# Mutations in a minibinder against a HicB family antitoxin

The starting design was a 65-residue, three-helix minibinder set against a type II toxin-antitoxin system HicB family antitoxin from a Patescibacteria bacterium. None of these binders was made or assayed; all structures and binding effects were computed.

Target sequence: MTNNLNLNLSVSIFKEGKYFIAYSSALDISTAGKTFEESKKRFNEVVQIFFEETSKKGKLEETLSNLGWQKIKQQWSPPTFISHIQEEIRVQVPA

Starting design: MRDRKERVAAFMTQLHASVLRYRLGRYDSEEEVVESLLNKAVIFLDMDEEEAKAFIRREIEKALQ

Binder helix 1 lay across the target's strands, with A17 against target S30 and T31, L20 against target Y19, and R21 against target I21. From binder helix 2, I43 and F44 leaned on a helical stretch of the target between V46 and T54. Binder R2, R7, R26 and D46 formed salt bridges with target E52, E53, E16 and K57, respectively.

Each mutant was built on and compared with the working design, meaning the best design up to that point. Mutations always refer to the binder.

## K40W

After K40W, the predicted affinity for the target was lower. The helix 2 lysine had hydrogen-bonded to the backbone of target D28 and rested against I29. Tryptophan touched target I29 and F50 but gave up the hydrogen bond, suggesting that aromatic bulk could not replace a polar anchor.

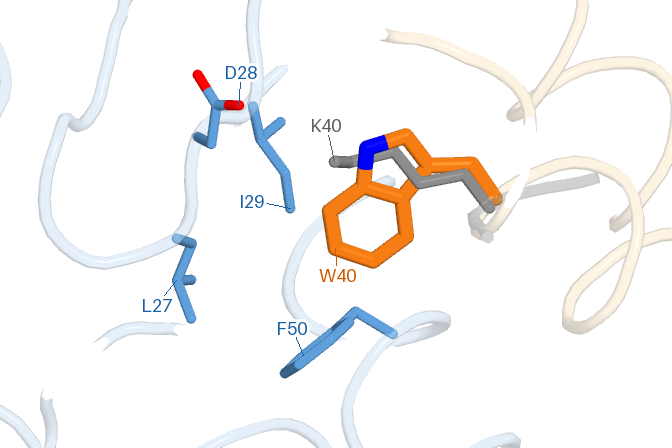
K40W with target L27, D28, I29 and F50, showing the old side chain in gray, the new one in orange and target residues in blue. Dashes in these pictures mark polar contacts in a single prediction; the text follows the consensus of the predictions, so the two can differ.

## M1D

For M1D, the computed call was no real difference. Methionine and aspartate both only grazed target K56, so the new negative charge found no firm partner in this mutant.

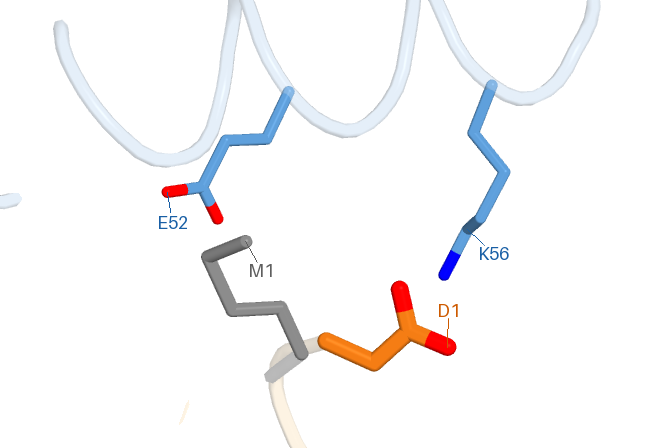
M1D beside target E52 and K56.

## S36R

The predicted effect of S36R was stronger binding, and the mutant became the working design. Serine on helix 2 had scarcely reached target D28, whereas arginine formed a salt bridge with it. The longer, positively charged side chain probably helped by spanning the gap to this carboxylate.

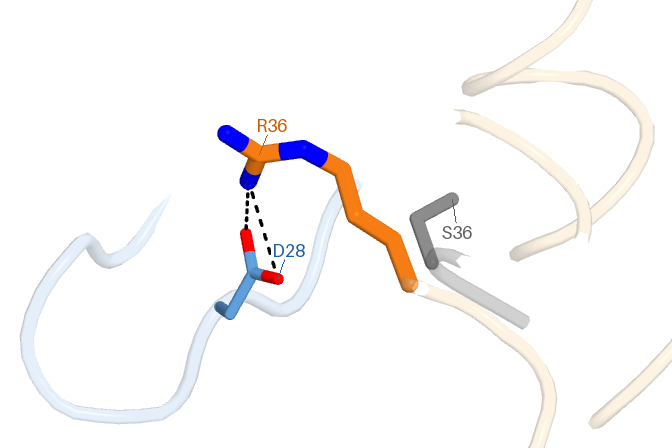
S36R beside target D28.

## M1D+T13D+R26H

In our computational screen, M1D+T13D+R26H was predicted to strengthen binding, and all three mutations were carried forward. Binder D1 now formed a salt bridge with target K56. On helix 1, threonine's packing against target T31 and R42 gave way to an aspartate salt bridge with R42. In the following loop, histidine replaced arginine's salt bridge to target E16 with a hydrogen bond.

Matching acids to the target's basic residues plausibly helped, but no single mutation could be credited, and M1D alone had made little difference.

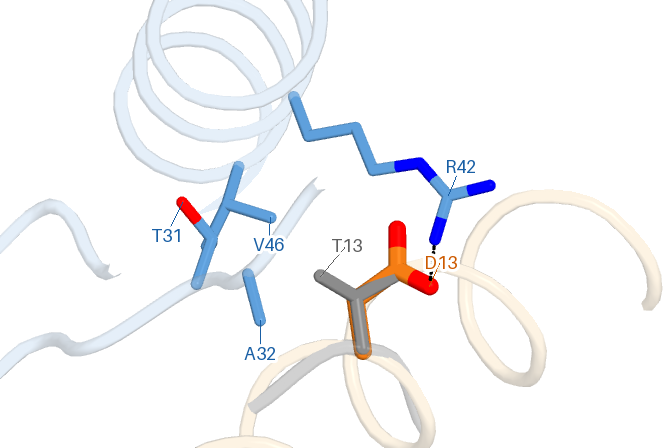
T13D with target T31, A32, R42 and V46.

## L24A+V42R+F44Y

L24A+V42R+F44Y weakened predicted binding. Alanine largely withdrew from target E16, and the new arginine skimmed target K57 where valine had skimmed K59. Tyrosine kept phenylalanine's packing against target I49 and F50, lost it at V46, and hydrogen-bonded to the backbone of V46 and F50. A hydroxyl may have been costly to bury in this hydrophobic patch, although the other mutations clouded that reading.

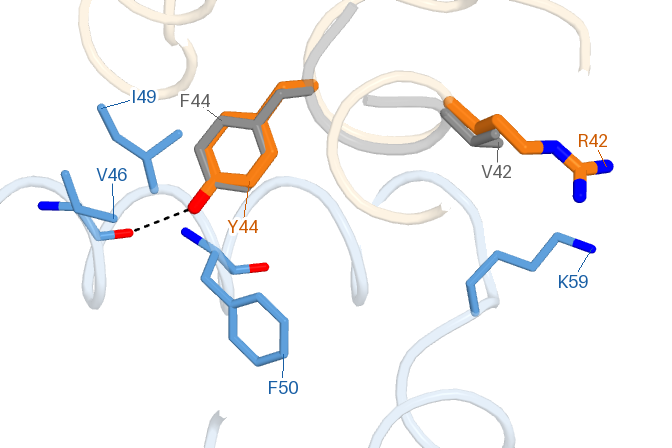
F44Y and V42R with target V46, I49, F50 and K59.

## D1A+A17I+L24S

After D1A+A17I+L24S, the predicted affinity was far lower. The binder could not be placed reliably, leaving the new contacts unknown. Binder A17 had sat against target S30 and T31, where isoleucine may have been too bulky. The mutant also lacked the acid that had paired with target K56 and the leucine beside target E16.

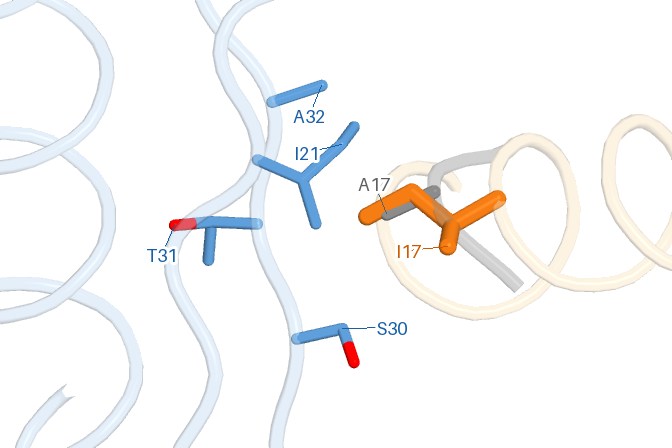
A17I with target I21, S30, T31 and A32.

## I43L

The computed call on I43L was about the same binding. Leucine preserved isoleucine's contacts with target E53 and T54 and the backbone hydrogen bond to K57, and also reached F50. Elsewhere, binder D13 lost its salt bridge to target R42. Either aliphatic side chain seemed to suit the site, and isoleucine stayed.

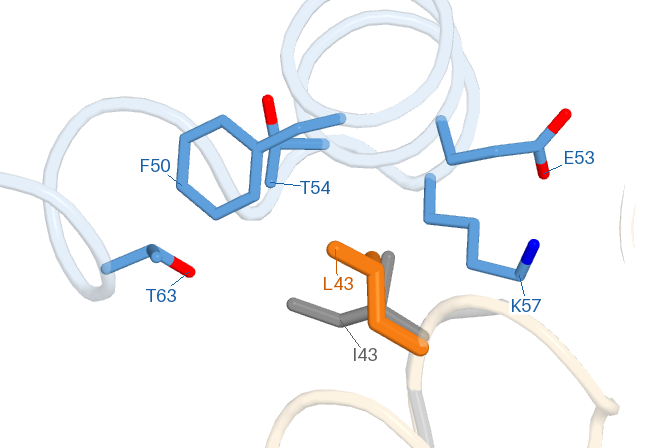
I43L with target F50, E53, T54, K57 and T63.

## L20F

The expected effect of L20F was weaker binding. Like leucine, the phenylalanine on helix 1 lay against target Y19, and it also touched E16 and I21. Neighbouring binder R21 gained contacts with target F14 and E16. These additions did not explain the decline; more contact did not mean a better fit.

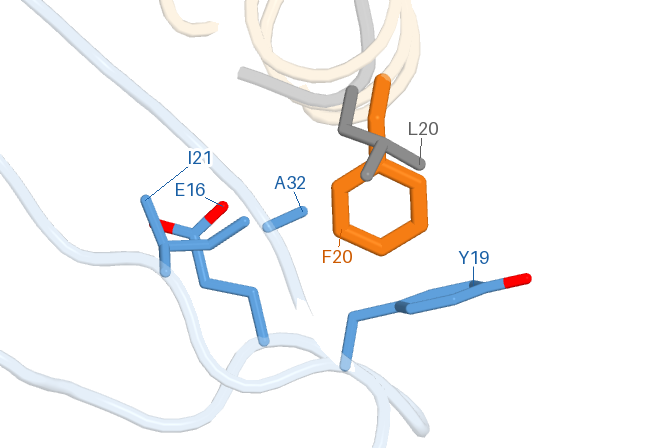
L20F with target E16, Y19, I21 and A32.

## A17E+H26V+N39Y

Our screen predicted that A17E+H26V+N39Y would greatly weaken binding, and it gave no trustworthy bound arrangement. Glutamate put size and charge where alanine had met target S30 and T31. Valine could not supply histidine's hydrogen bond to target E16, and tyrosine replaced an asparagine that had only brushed target T63. Any of these could have contributed.

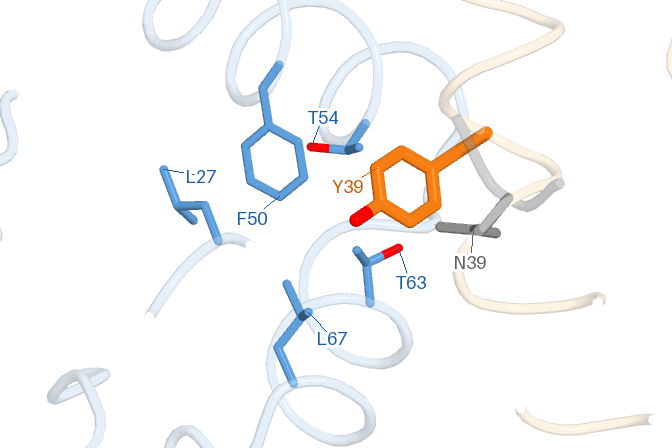
N39Y with target L27, F50, T54, T63 and L67.

## D13S+A17V+R36S

D13S+A17V+R36S sharply weakened modelled binding. The serines abolished the salt bridges to target R42 and D28, while valine spread beyond alanine's footprint on target S30 and T31 to I21 and A32. R36S reversed an earlier gain and probably bore part of the cost. Crowding at binder position 17 was also plausible, as with isoleucine and glutamate, though none of those substitutions was made alone.

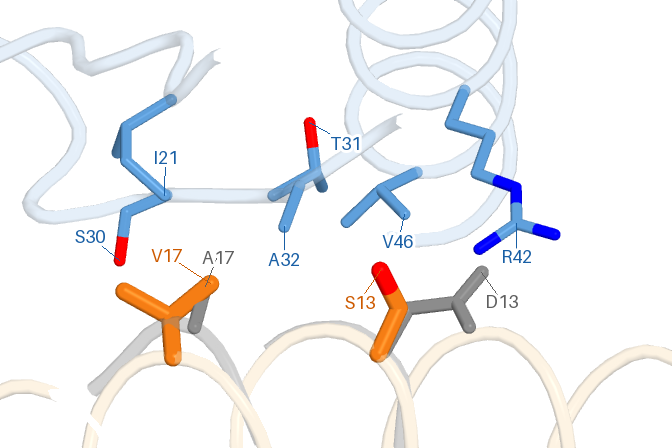
A17V and D13S with target I21, S30, T31, A32, R42 and V46.

## L24A

After L24A alone, the predicted affinity was higher, and the mutation joined the working design. Leucine on helix 1 had pressed against target E16, which alanine hardly reached, and binder H16 now settled against target Y19. Removing a large hydrophobic group from beside a carboxylate may have let the helix seat better. The result also pointed to V42R, F44Y or their combination as the trouble in L24A+V42R+F44Y.

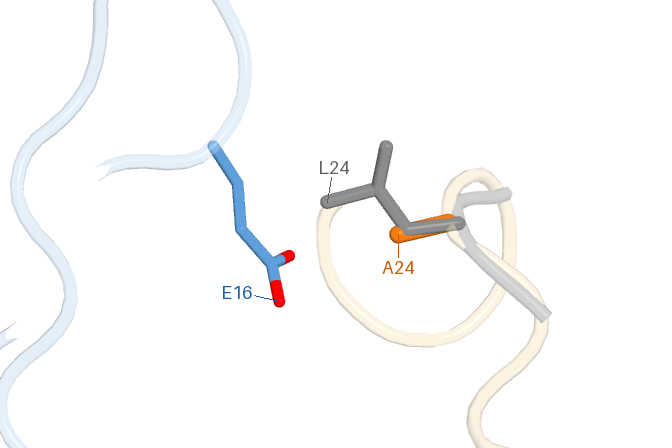
L24A beside target E16.

## Q14L+S18L+I56L

For Q14L+S18L+I56L, the computed call was no clear difference. Binder L14 touched target I29 and V46 as glutamine had, binder L18 just reached target S30, and binder position 56 on helix 3 stayed off the interface. Binder L20 and R21 lost some packing against the target's strands. The added hydrophobic surface brought no evident benefit.

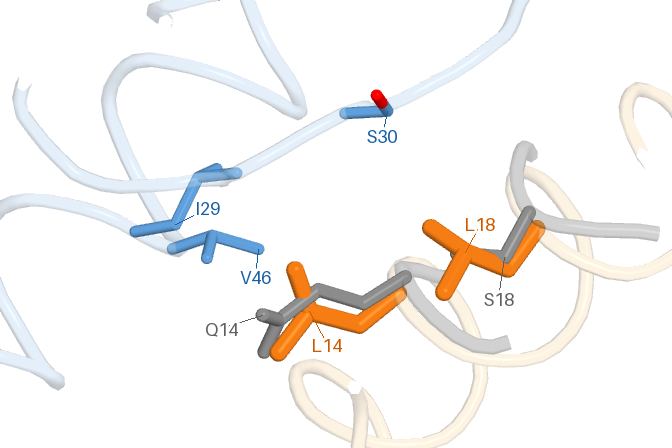
Q14L and S18L with target I29, S30 and V46.

## R36I

The predicted effect of R36I was weaker binding. The salt bridge with target D28 disappeared, leaving only a glancing contact. With both serine and isoleucine faring worse than arginine, this position appeared to need a positive charge with enough reach.

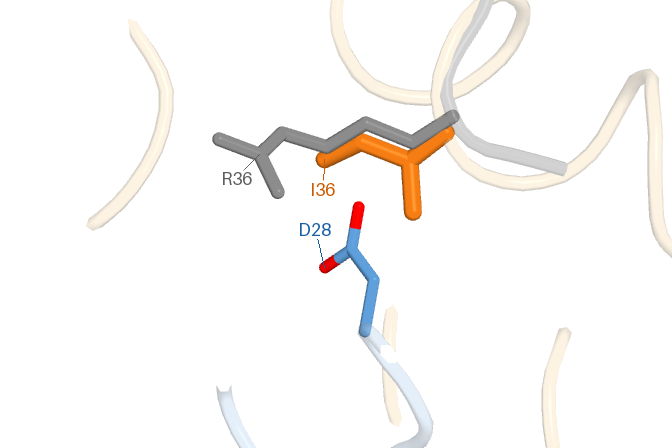
R36I beside target D28.

## D28P

In the screen, D28P was predicted to leave binding essentially unchanged. This was the binder's own D28, a loop residue with no lasting target contact, and proline made none either.

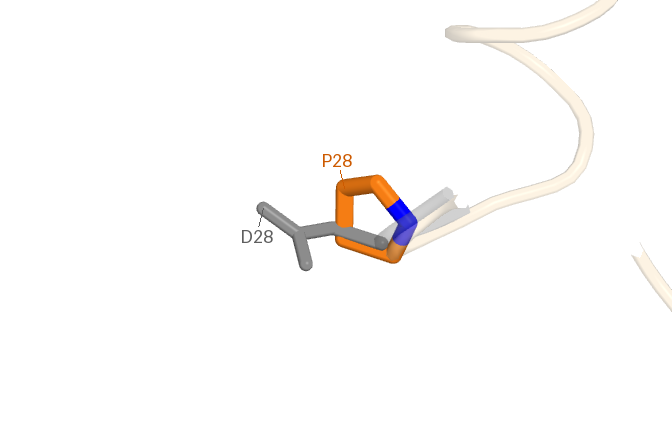
D28P in a binder loop, with no target residue near enough to draw.

## L20Q

L20Q weakened predicted binding. Leucine had covered target Y19 and I21, but glutamine kept only Y19. Binder H16 also lost contact with target Y19, and binder R21 lost its hydrogen bond to target S30. Together with L20F, this suggested that the patch preferred a medium-sized aliphatic side chain to a polar or aromatic one.

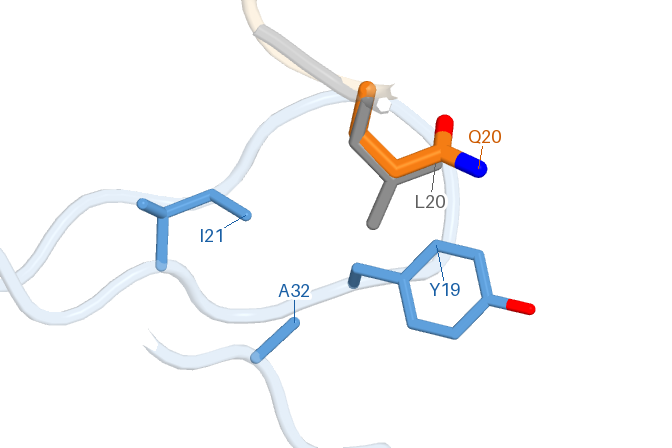
L20Q with target Y19, I21 and A32.

## R2H+R21L+I43L

After R2H+R21L+I43L, the predicted affinity was about the same. Histidine stayed against target I49 and exchanged the E52 salt bridge for a hydrogen bond. Binder L21 kept target I21 and gained F14, but lost Y23 and the hydrogen bond to S30. Binder L43 again added target F50. New hydrophobic contacts may have offset the polar losses.

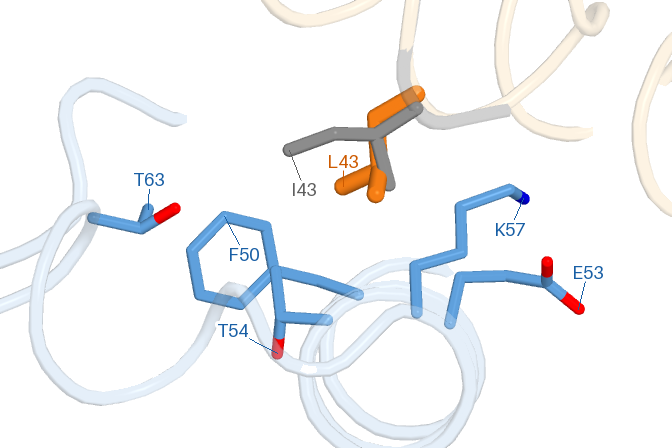
I43L with target F50, E53, T54, K57 and T63.

## E35D

The computed call on E35D was no appreciable change. Neither acid at this helix 2 position engaged the target consistently, and shortening the side chain preserved its charge.

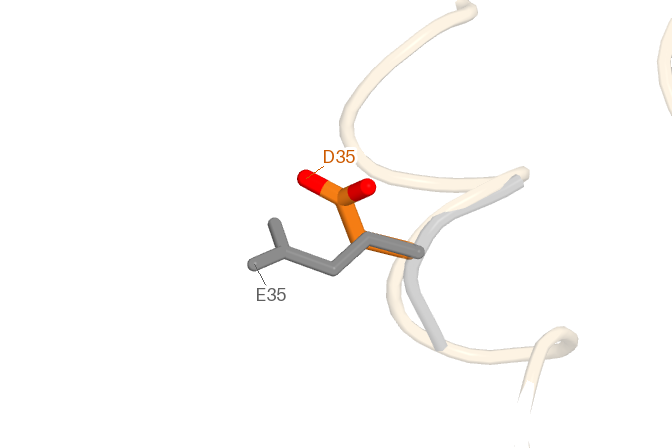
E35D on binder helix 2, with no target residue near enough to draw.

## R2I+R21Q+F44H

The expected effect of R2I+R21Q+F44H was much weaker binding, and no dependable complex emerged. The arginines had supplied a salt bridge to target E52 and a hydrogen bond to S30, while phenylalanine had covered target V46, I49 and F50. Both arginines had been replaced before without net cost, making polar histidine on that hydrophobic patch a reasonable suspect. Those earlier replacements were different, however, so the cause remained uncertain.

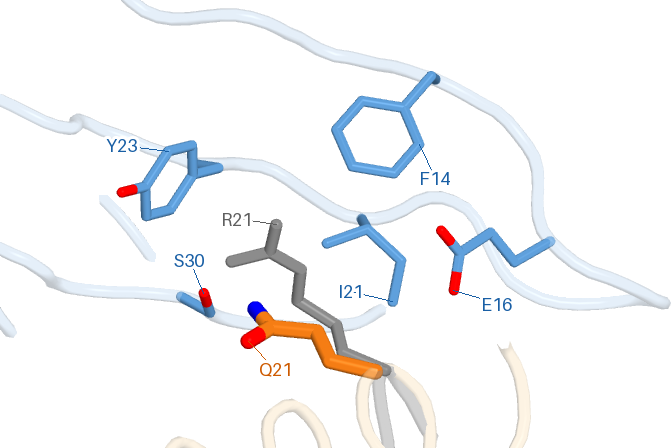
R21Q, with the mutant laid onto the earlier design's pose, beside target F14, E16, I21, Y23 and S30.

## K62E

Our screen predicted that K62E would leave binding much as it was. Neither lysine nor glutamate at this helix 3 position held any contact with the target, which probably explained why the charge reversal was tolerated.

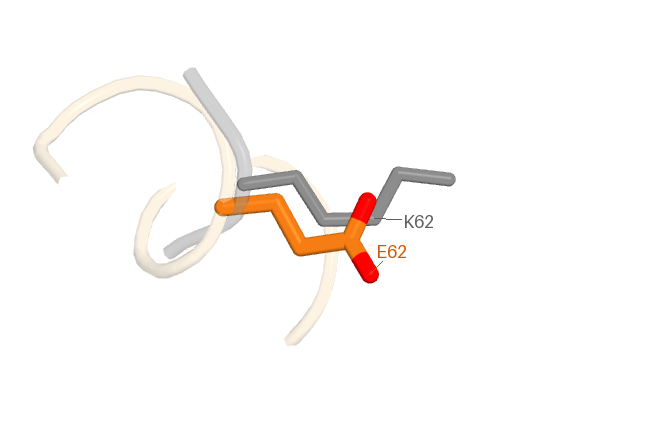
K62E on binder helix 3, with no target residue near enough to draw.

## M1D+T13D+L24A+R26H+S36R

The best design overall combined S36R, M1D+T13D+R26H and L24A. It was predicted to bind far better than the starting design, and its interface was modelled with confidence.

Final design: DRDRKERVAAFMDQLHASVLRYRAGHYDSEEEVVERLLNKAVIFLDMDEEEAKAFIRREIEKALQ

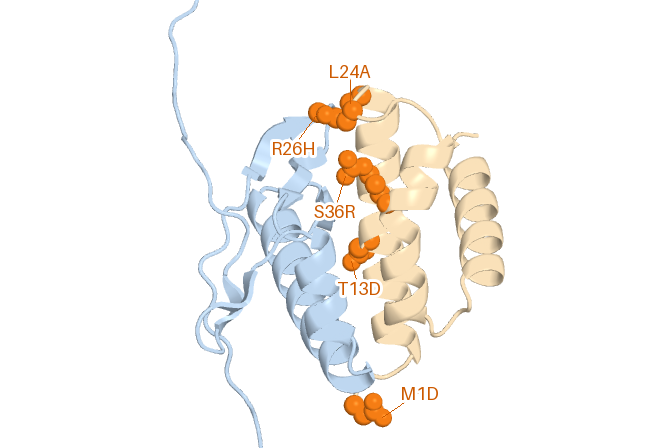
The whole final complex, with the target in pale blue, the binder in pale orange and side chains that differ from the start as orange spheres.

For this target, the predictions favored hydrophobic contacts on both the strands and the helical face. On the strands, that meant a small alanine at binder position 17 against target S30 to A32, and leucine at binder position 20 against target Y19 and I21. On the helical face, it meant isoleucine or leucine at binder position 43, with binder F44 covering target V46, I49 and F50. The evidence for binder positions 17 and 44 came only from combined mutations.

Around these contacts, the predictions favored matched polar groups, most clearly binder R36 paired with target D28 and binder K40 bonded to the neighbouring target backbone. Binder D1, D13 and H26, facing target K56, R42 and E16, were favored as a set, and alanine was preferred to leucine at binder position 24.

The binder changes to avoid, by these predictions, were removing the charge at 36 or 40 and making 20 aromatic or polar, and probably also enlarging 17 or adding polarity at 44. Changes away from the interface offered no predicted gain.